# Substitutions in an antibody Fv directed at a tick CUB domain

The surface covered by the starting antibody combined an exposed loop, a hydrophobic patch on neighbouring strands and a more polar flank. It belonged to a CUB domain-containing protein from hard ticks (Ixodidae).

Target sequence: MEFITTPRFPDDYPPNTDCVWIIEPDVWGTQVKLNFSSFSLEDNCSVDWLDVKSGSNGLAPSVNHYCGQRNPSTLIGTAFMLIFHSDSVGSAKGFNISISAVGLGE

Starting Fv: VH: QVQLQQSAAELARPGASVKMSCKASGYTFTDYFMHWIKQRPGQGLEWIGYIDTDNGNTEYNQKFRDKTTLTADKSSSTAYMQLSSLTSEDSAVYYCARTSSIFVSLDYWGQGTLVTVSA VL: QAVVTQESALTTSPGETVTLTCRSSTGAVTTGHDVNWVQEKPDHLFTGLIGGTSRRIPGVPARFSGSLIGDKAALTITGAQTEDEAIYFCALWHNGQFVFGGGTKLTVL

All structures and binding effects here were model predictions, not experimental findings. Binder residues are marked HC (heavy chain) or LC (light chain), numbered sequentially along each chain; unmarked residues are the target's. Each mutant was compared with its parent, the best design up to that point.

## 1. LC T31F

LC Thr31, in CDR-L1, lay against Trp49. Within the binder, T31F increased predicted affinity, and the mutant became the parent.

The phenylalanine packed against Cys45, Ser46 and His65 instead, probably burying more surface than threonine could. Elsewhere, HC Ile102 gained Ile83, while HC Phe103 lost Val20, HC Val104 lost Gly58 and LC Leu68 lost Ser46.

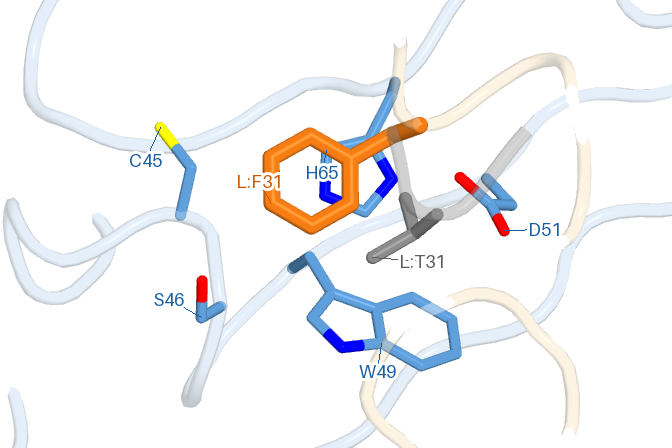
LC T31F near target Cys45, Ser46, Trp49 and His65, with the old side chain gray, the new one orange and target residues blue. Only one of the repeated predictions is pictured each time, with dashes for its possible hydrogen bonds; some don't hold up in repeat predictions, and the text doesn't count them.

## 2. LC G32M

Next along CDR-L1, LC Gly32 only grazed Ser62. Relative to the parent, G32M seemed to favor complex formation in the model, and it was kept.

Methionine reached Ser62 and Asn64, its flexible side chain presumably filling space that glycine had left empty.

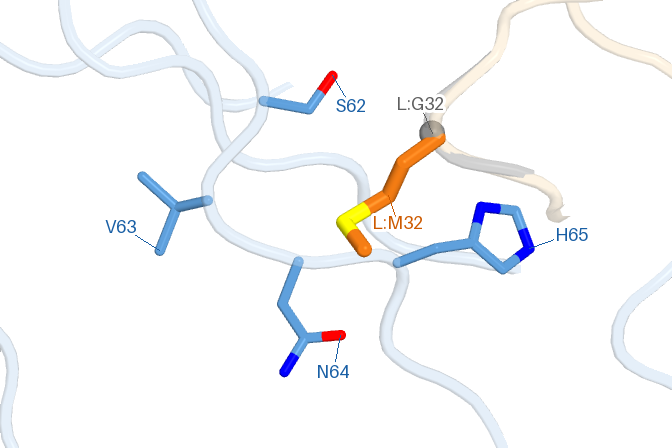
LC G32M beside target Ser62 through His65.

## 3. LC F31L + S54H

LC Phe31 rested on Cys45, Ser46 and His65, while LC Ser54, in CDR-L2, touched Ser46 and hydrogen-bonded to its backbone. Together, the substitutions made the predicted interaction far weaker, and the parent stood.

No reliable binding orientation emerged. Loss of the flat ring, crowding by histidine, or both could have been responsible.

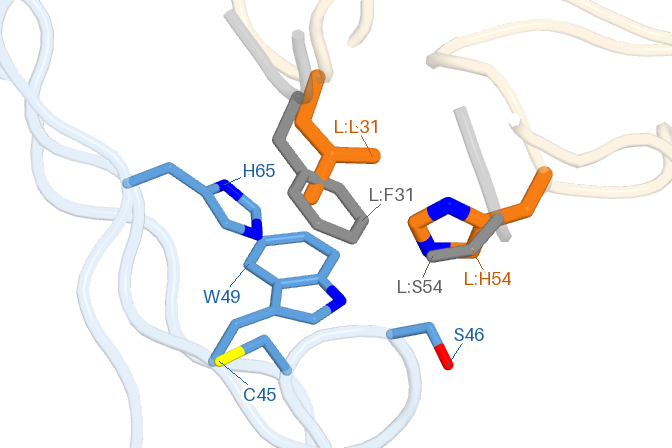
LC F31L + S54H near target Cys45, Ser46, Trp49 and His65.

## 4. LC M32K

LC Met32 lay across Ser62 and Asn64. With M32K in place, computed binding was weaker than for the parent, so methionine stayed.

Lysine still touched Ser62 and hydrogen-bonded to the Val63 backbone, and LC Arg55 gained a salt bridge with Asp18. These gains apparently did not repay the lost Asn64 packing and the cost of stripping water from a charged group.

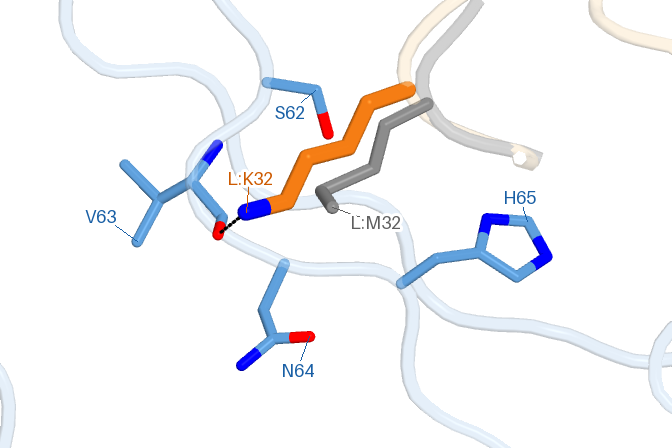
LC M32K beside target Ser62 through His65.

## 5. LC D34S

LC Asp34, in CDR-L1, formed a salt bridge with Lys53 but sat near the like-charged Asp51. In a word, the prediction for D34S was worse, and aspartate was retained.

Serine removed the repulsion but offered Lys53 only a hydrogen bond, and LC Trp93 lost its hydrogen bond to the Leu59 backbone. The salt bridge was probably worth more than the repulsion cost.

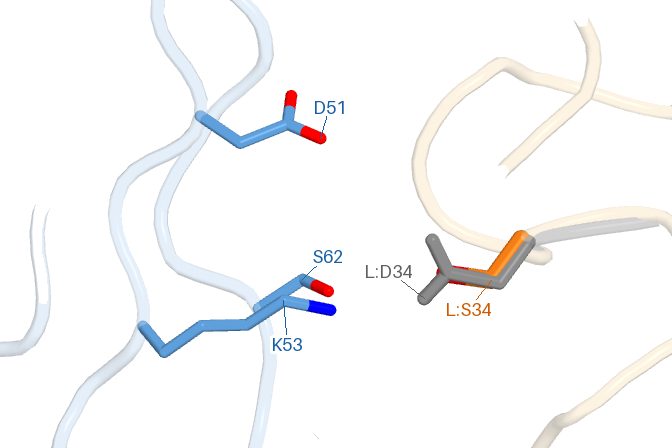
LC D34S with target Asp51, Lys53 and Ser62.

## 6. HC T99G + S105E

In CDR-H3, HC Thr99 brushed Leu59 and HC Ser105 had no lasting target contact. The modelled effect of the pair on binding was favorable, and both were carried forward.

Neither new residue engaged the target steadily, and HC Val104 lost its packing on Leu59. The contacts did not explain the gain, though a change in loop shape was possible.

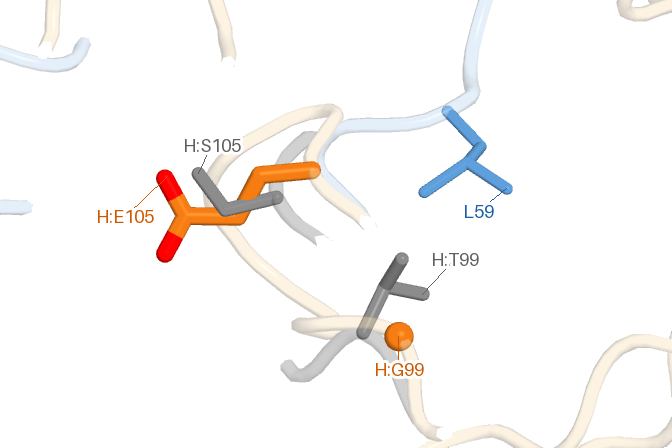
HC T99G + S105E with target Leu59.

## 7. LC S54Y

LC Ser54 hydrogen-bonded to the Ser46 backbone. The S54Y change decreased predicted affinity and was discarded.

Tyrosine packed on Ser46 without that bond, suggesting that a small, well-placed hydroxyl suited this position better than a ring.

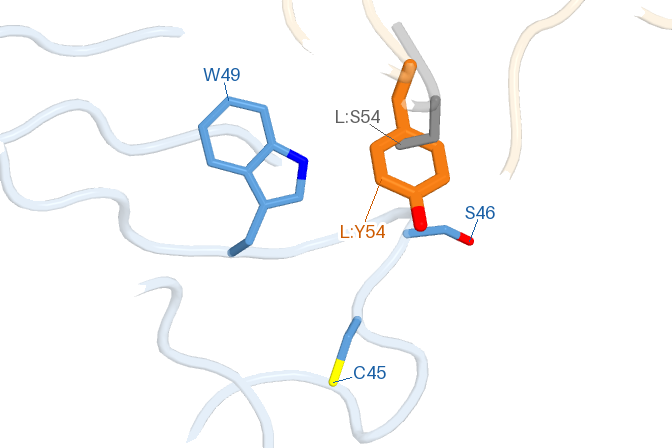
LC S54Y near target Cys45, Ser46 and Trp49.

## 8. HC S101P + LC G96L

HC Ser101, in CDR-H3, shared a backbone-to-backbone hydrogen bond with Gly58; LC Gly96, in CDR-L3, made no steady contact. The pair appeared to favor complex formation in the model and gave the next parent.

Proline preserved the bond, and leucine packed against Pro61. A stiffer CDR-H3, the added hydrophobic contact, or both may have helped.

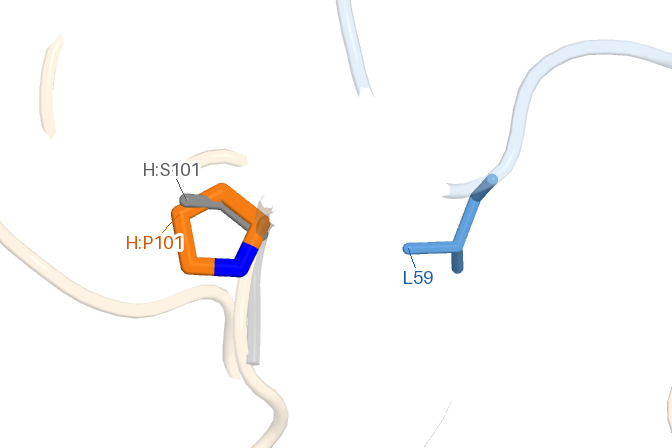
HC S101P with target Leu59.

## 9. HC P101H + F103Q

HC Pro101 bonded to the Gly58 backbone, and nearby HC Phe103 rested on Asp18 and Ile83. These substitutions made the computed interaction much weaker, and neither was kept.

The mutant could not be placed on the target with confidence. Freeing the backbone and exchanging an aromatic ring for a polar amide were both plausible causes.

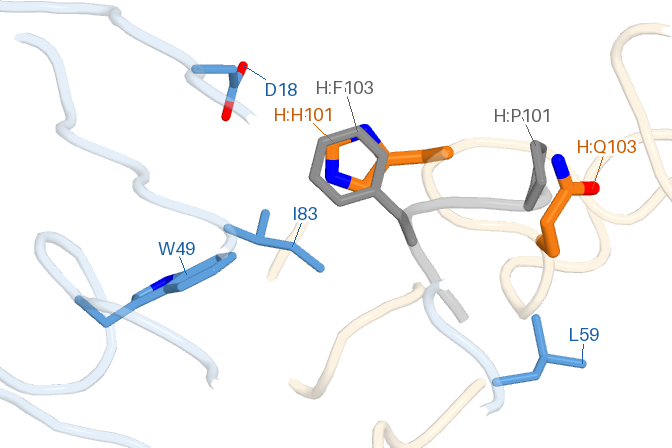
HC P101H + F103Q laid onto the earlier design's pose, with target Asp18, Trp49, Leu59 and Ile83.

## 10. HC F33P

HC Phe33, in CDR-H1, covered target Asn57 and Leu59. With F33P in place, predicted binding was far weaker, leaving the parent unchanged.

Proline touched Leu59 alone. HC Phe103 also lost Asp18, which formed a salt bridge with LC Arg55. Proline probably covered too little of the target loop and may have distorted CDR-H1.

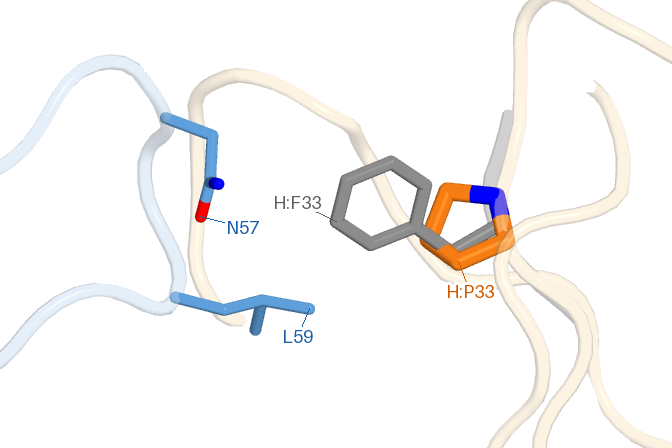
HC F33P beside target Asn57 and Leu59.

## 11. HC P101Y + LC L96I

HC Pro101 held the backbone bond to Gly58, and LC Leu96 leaned on Pro61. The model's one-word verdict on this pair was worse, so the parent was retained.

Both contacts survived and therefore did not account for the decline. Lost proline rigidity or a poorer fit of isoleucine's branched shape may have mattered.

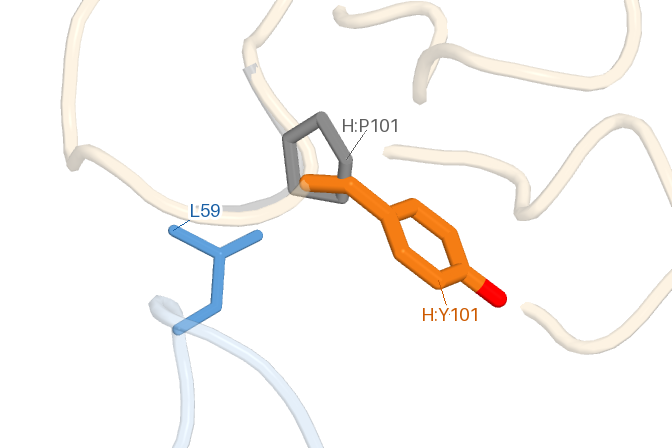
HC P101Y with target Leu59.

## 12. HC N57E + F103Y

HC Asn57, in CDR-H2, had no persistent target contact, whereas HC Phe103 touched Asp18 and Ile83. The predicted effect on binding was favorable, and this mutant replaced the parent.

Glutamate likewise made no steady contact, and tyrosine kept Ile83 but not Asp18. No new interaction explained the improvement, and neither substitution could be credited alone.

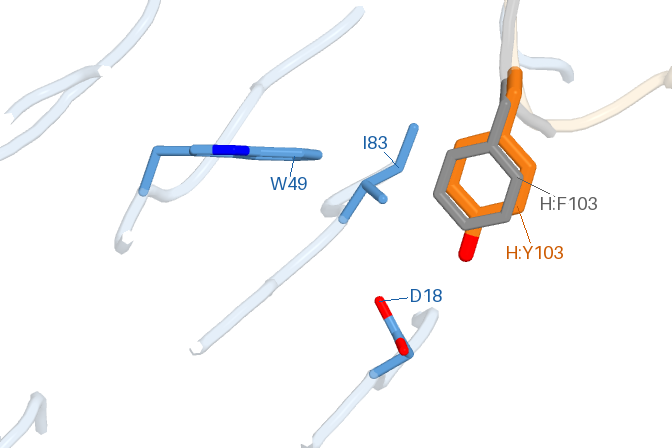
HC F103Y near target Asp18, Trp49 and Ile83.

## 13. HC Y50H + S100T

HC Tyr50, in CDR-H2, packed on Leu59, which HC Ser100 in CDR-H3 touched only lightly. The double change lowered predicted affinity and was dropped.

Histidine still met Leu59, while threonine made no regular contact. The smaller, more polar ring may have shielded the leucine less well, although the threonine could have contributed.

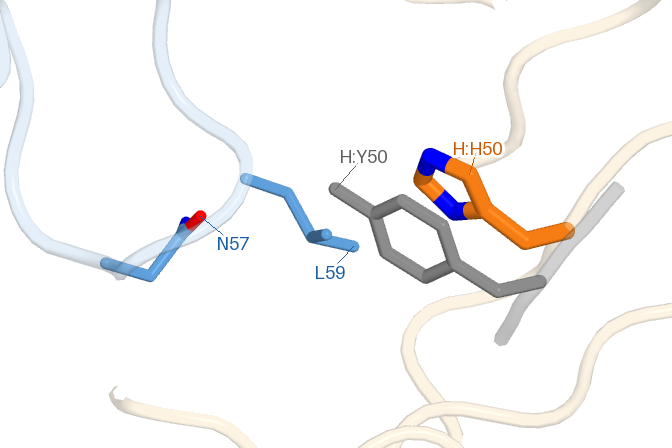
HC Y50H beside target Asn57 and Leu59.

## 14. HC I102E + LC F31S

HC Ile102, in CDR-H3, sat on Val20 and Ile83, and LC Phe31 on Cys45, Ser46 and His65. In the model, the substitutions strongly disfavored complex formation, and the parent remained.

No dependable complex was obtained. Placing a charge against a hydrophobic patch and removing a broad ring would each be expected to cost binding, but their shares could not be separated.

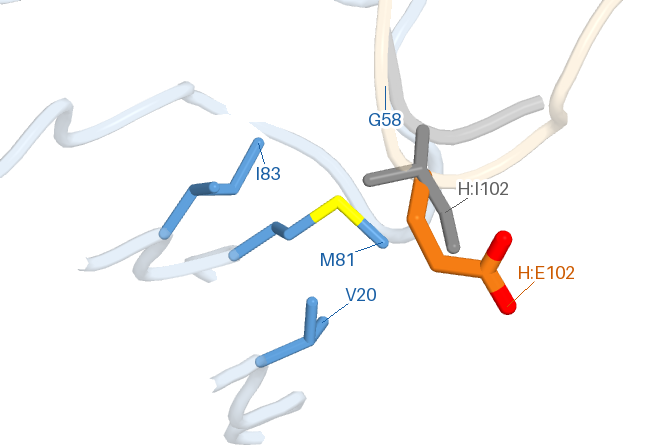
HC I102E with target Val20, Gly58, Met81 and Ile83.

## 15. LC M32Y

LC Met32 still spanned Ser62 and Asn64. M32Y made the predicted interaction far weaker and was not adopted.

Tyrosine kept both contacts and added a hydrogen bond to Asn64, so the contacts alone gave no explanation. Together with the glycine and lysine results, this suggested a site suited to a long, flexible, uncharged side chain.

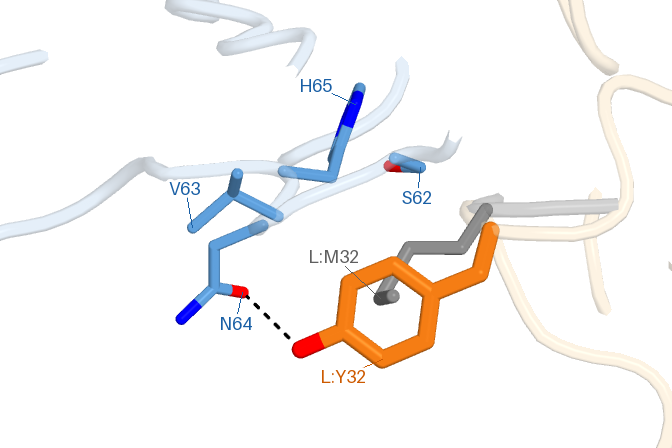
LC M32Y beside target Ser62 through His65.

## 16. HC Y50I

HC Tyr50 lay against Leu59. With Y50I in place, modelled binding was weaker than for the parent, and tyrosine stayed.

Isoleucine scarcely reached Leu59. Hydrophobicity alone was apparently insufficient; as the histidine mutant had hinted, the size and reach of tyrosine seemed to matter.

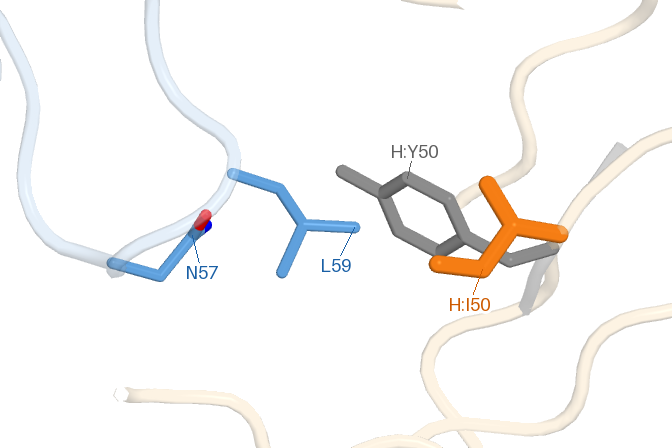
HC Y50I beside target Asn57 and Leu59.

## 17. HC F33W + I102V

HC Phe33 contacted target Asn57 and Leu59, and HC Ile102 contacted Val20 and Ile83. In short, the prediction for this pair was much worse, and it was set aside.

Both new residues kept those partners, valine added Met81, and LC Ser54 gained packing on Ser46. The contacts left the loss unexplained; tryptophan may have been too bulky, or valine too short to pack tightly.

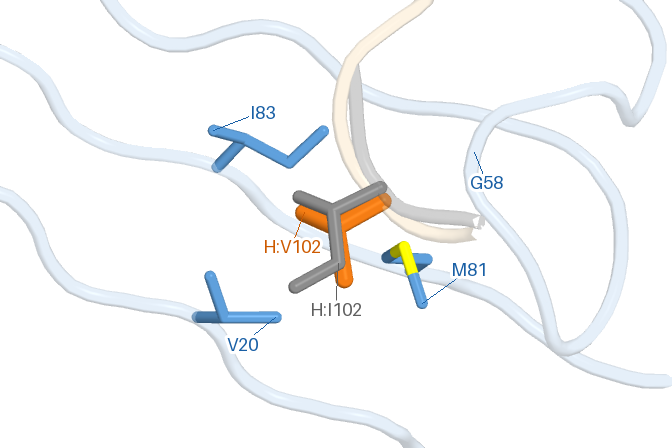
HC I102V with target Val20, Gly58, Met81 and Ile83.

## The final design and the target's preferences

Mutant 12 was the best overall, carrying HC N57E + T99G + S101P + F103Y + S105E and LC T31F + G32M + G96L. Its predicted binding was far better than that of the starting Fv, and its interface was modelled with confidence.

Final Fv: VH: QVQLQQSAAELARPGASVKMSCKASGYTFTDYFMHWIKQRPGQGLEWIGYIDTDNGETEYNQKFRDKTTLTADKSSSTAYMQLSSLTSEDSAVYYCARGSPIYVELDYWGQGTLVTVSA VL: QAVVTQESALTTSPGETVTLTCRSSTGAVTFMHDVNWVQEKPDHLFTGLIGGTSRRIPGVPARFSGSLIGDKAALTITGAQTEDEAIYFCALWHNLQFVFGGGTKLTVL

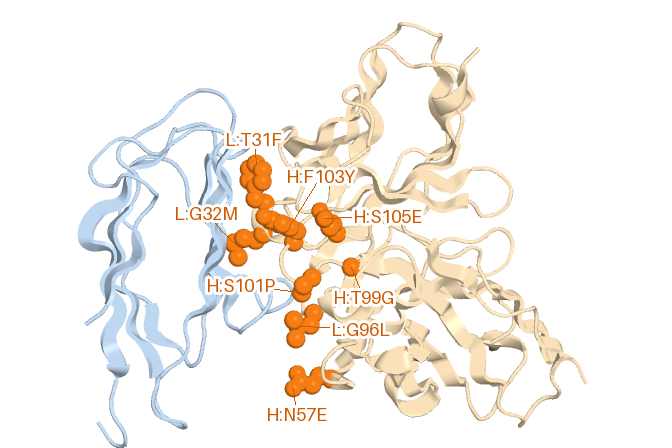
The final complex, with the target pale blue, the binder pale orange and side chains that differ from the start as orange spheres.

The predictions favored enclosing target Leu59 with HC Phe33, HC Tyr50, HC Val104 and LC Trp93, the last also hydrogen-bonding to its backbone. Along the same loop, HC Pro101 bonded to Gly58 and LC Leu96 covered Pro61. The hydrophobic strand patch appeared to want a nonpolar HC Ile102 on Val20 and Ile83, with an aromatic ring at HC 103. The best support for these preferences at HC 101 to 103 and LC 96 came from paired substitutions, so they were less certain.

On the polar flank, the predictions favored a flat ring at LC 31, flexible methionine at LC 32, an acid at LC 34 facing Lys53, and small serine at LC 54. They argued against replacing the rings at HC 33 and HC 50 with shorter side chains, removing the Lys53 salt bridge, putting lysine or tyrosine at LC 32, or adding a ring at LC 54.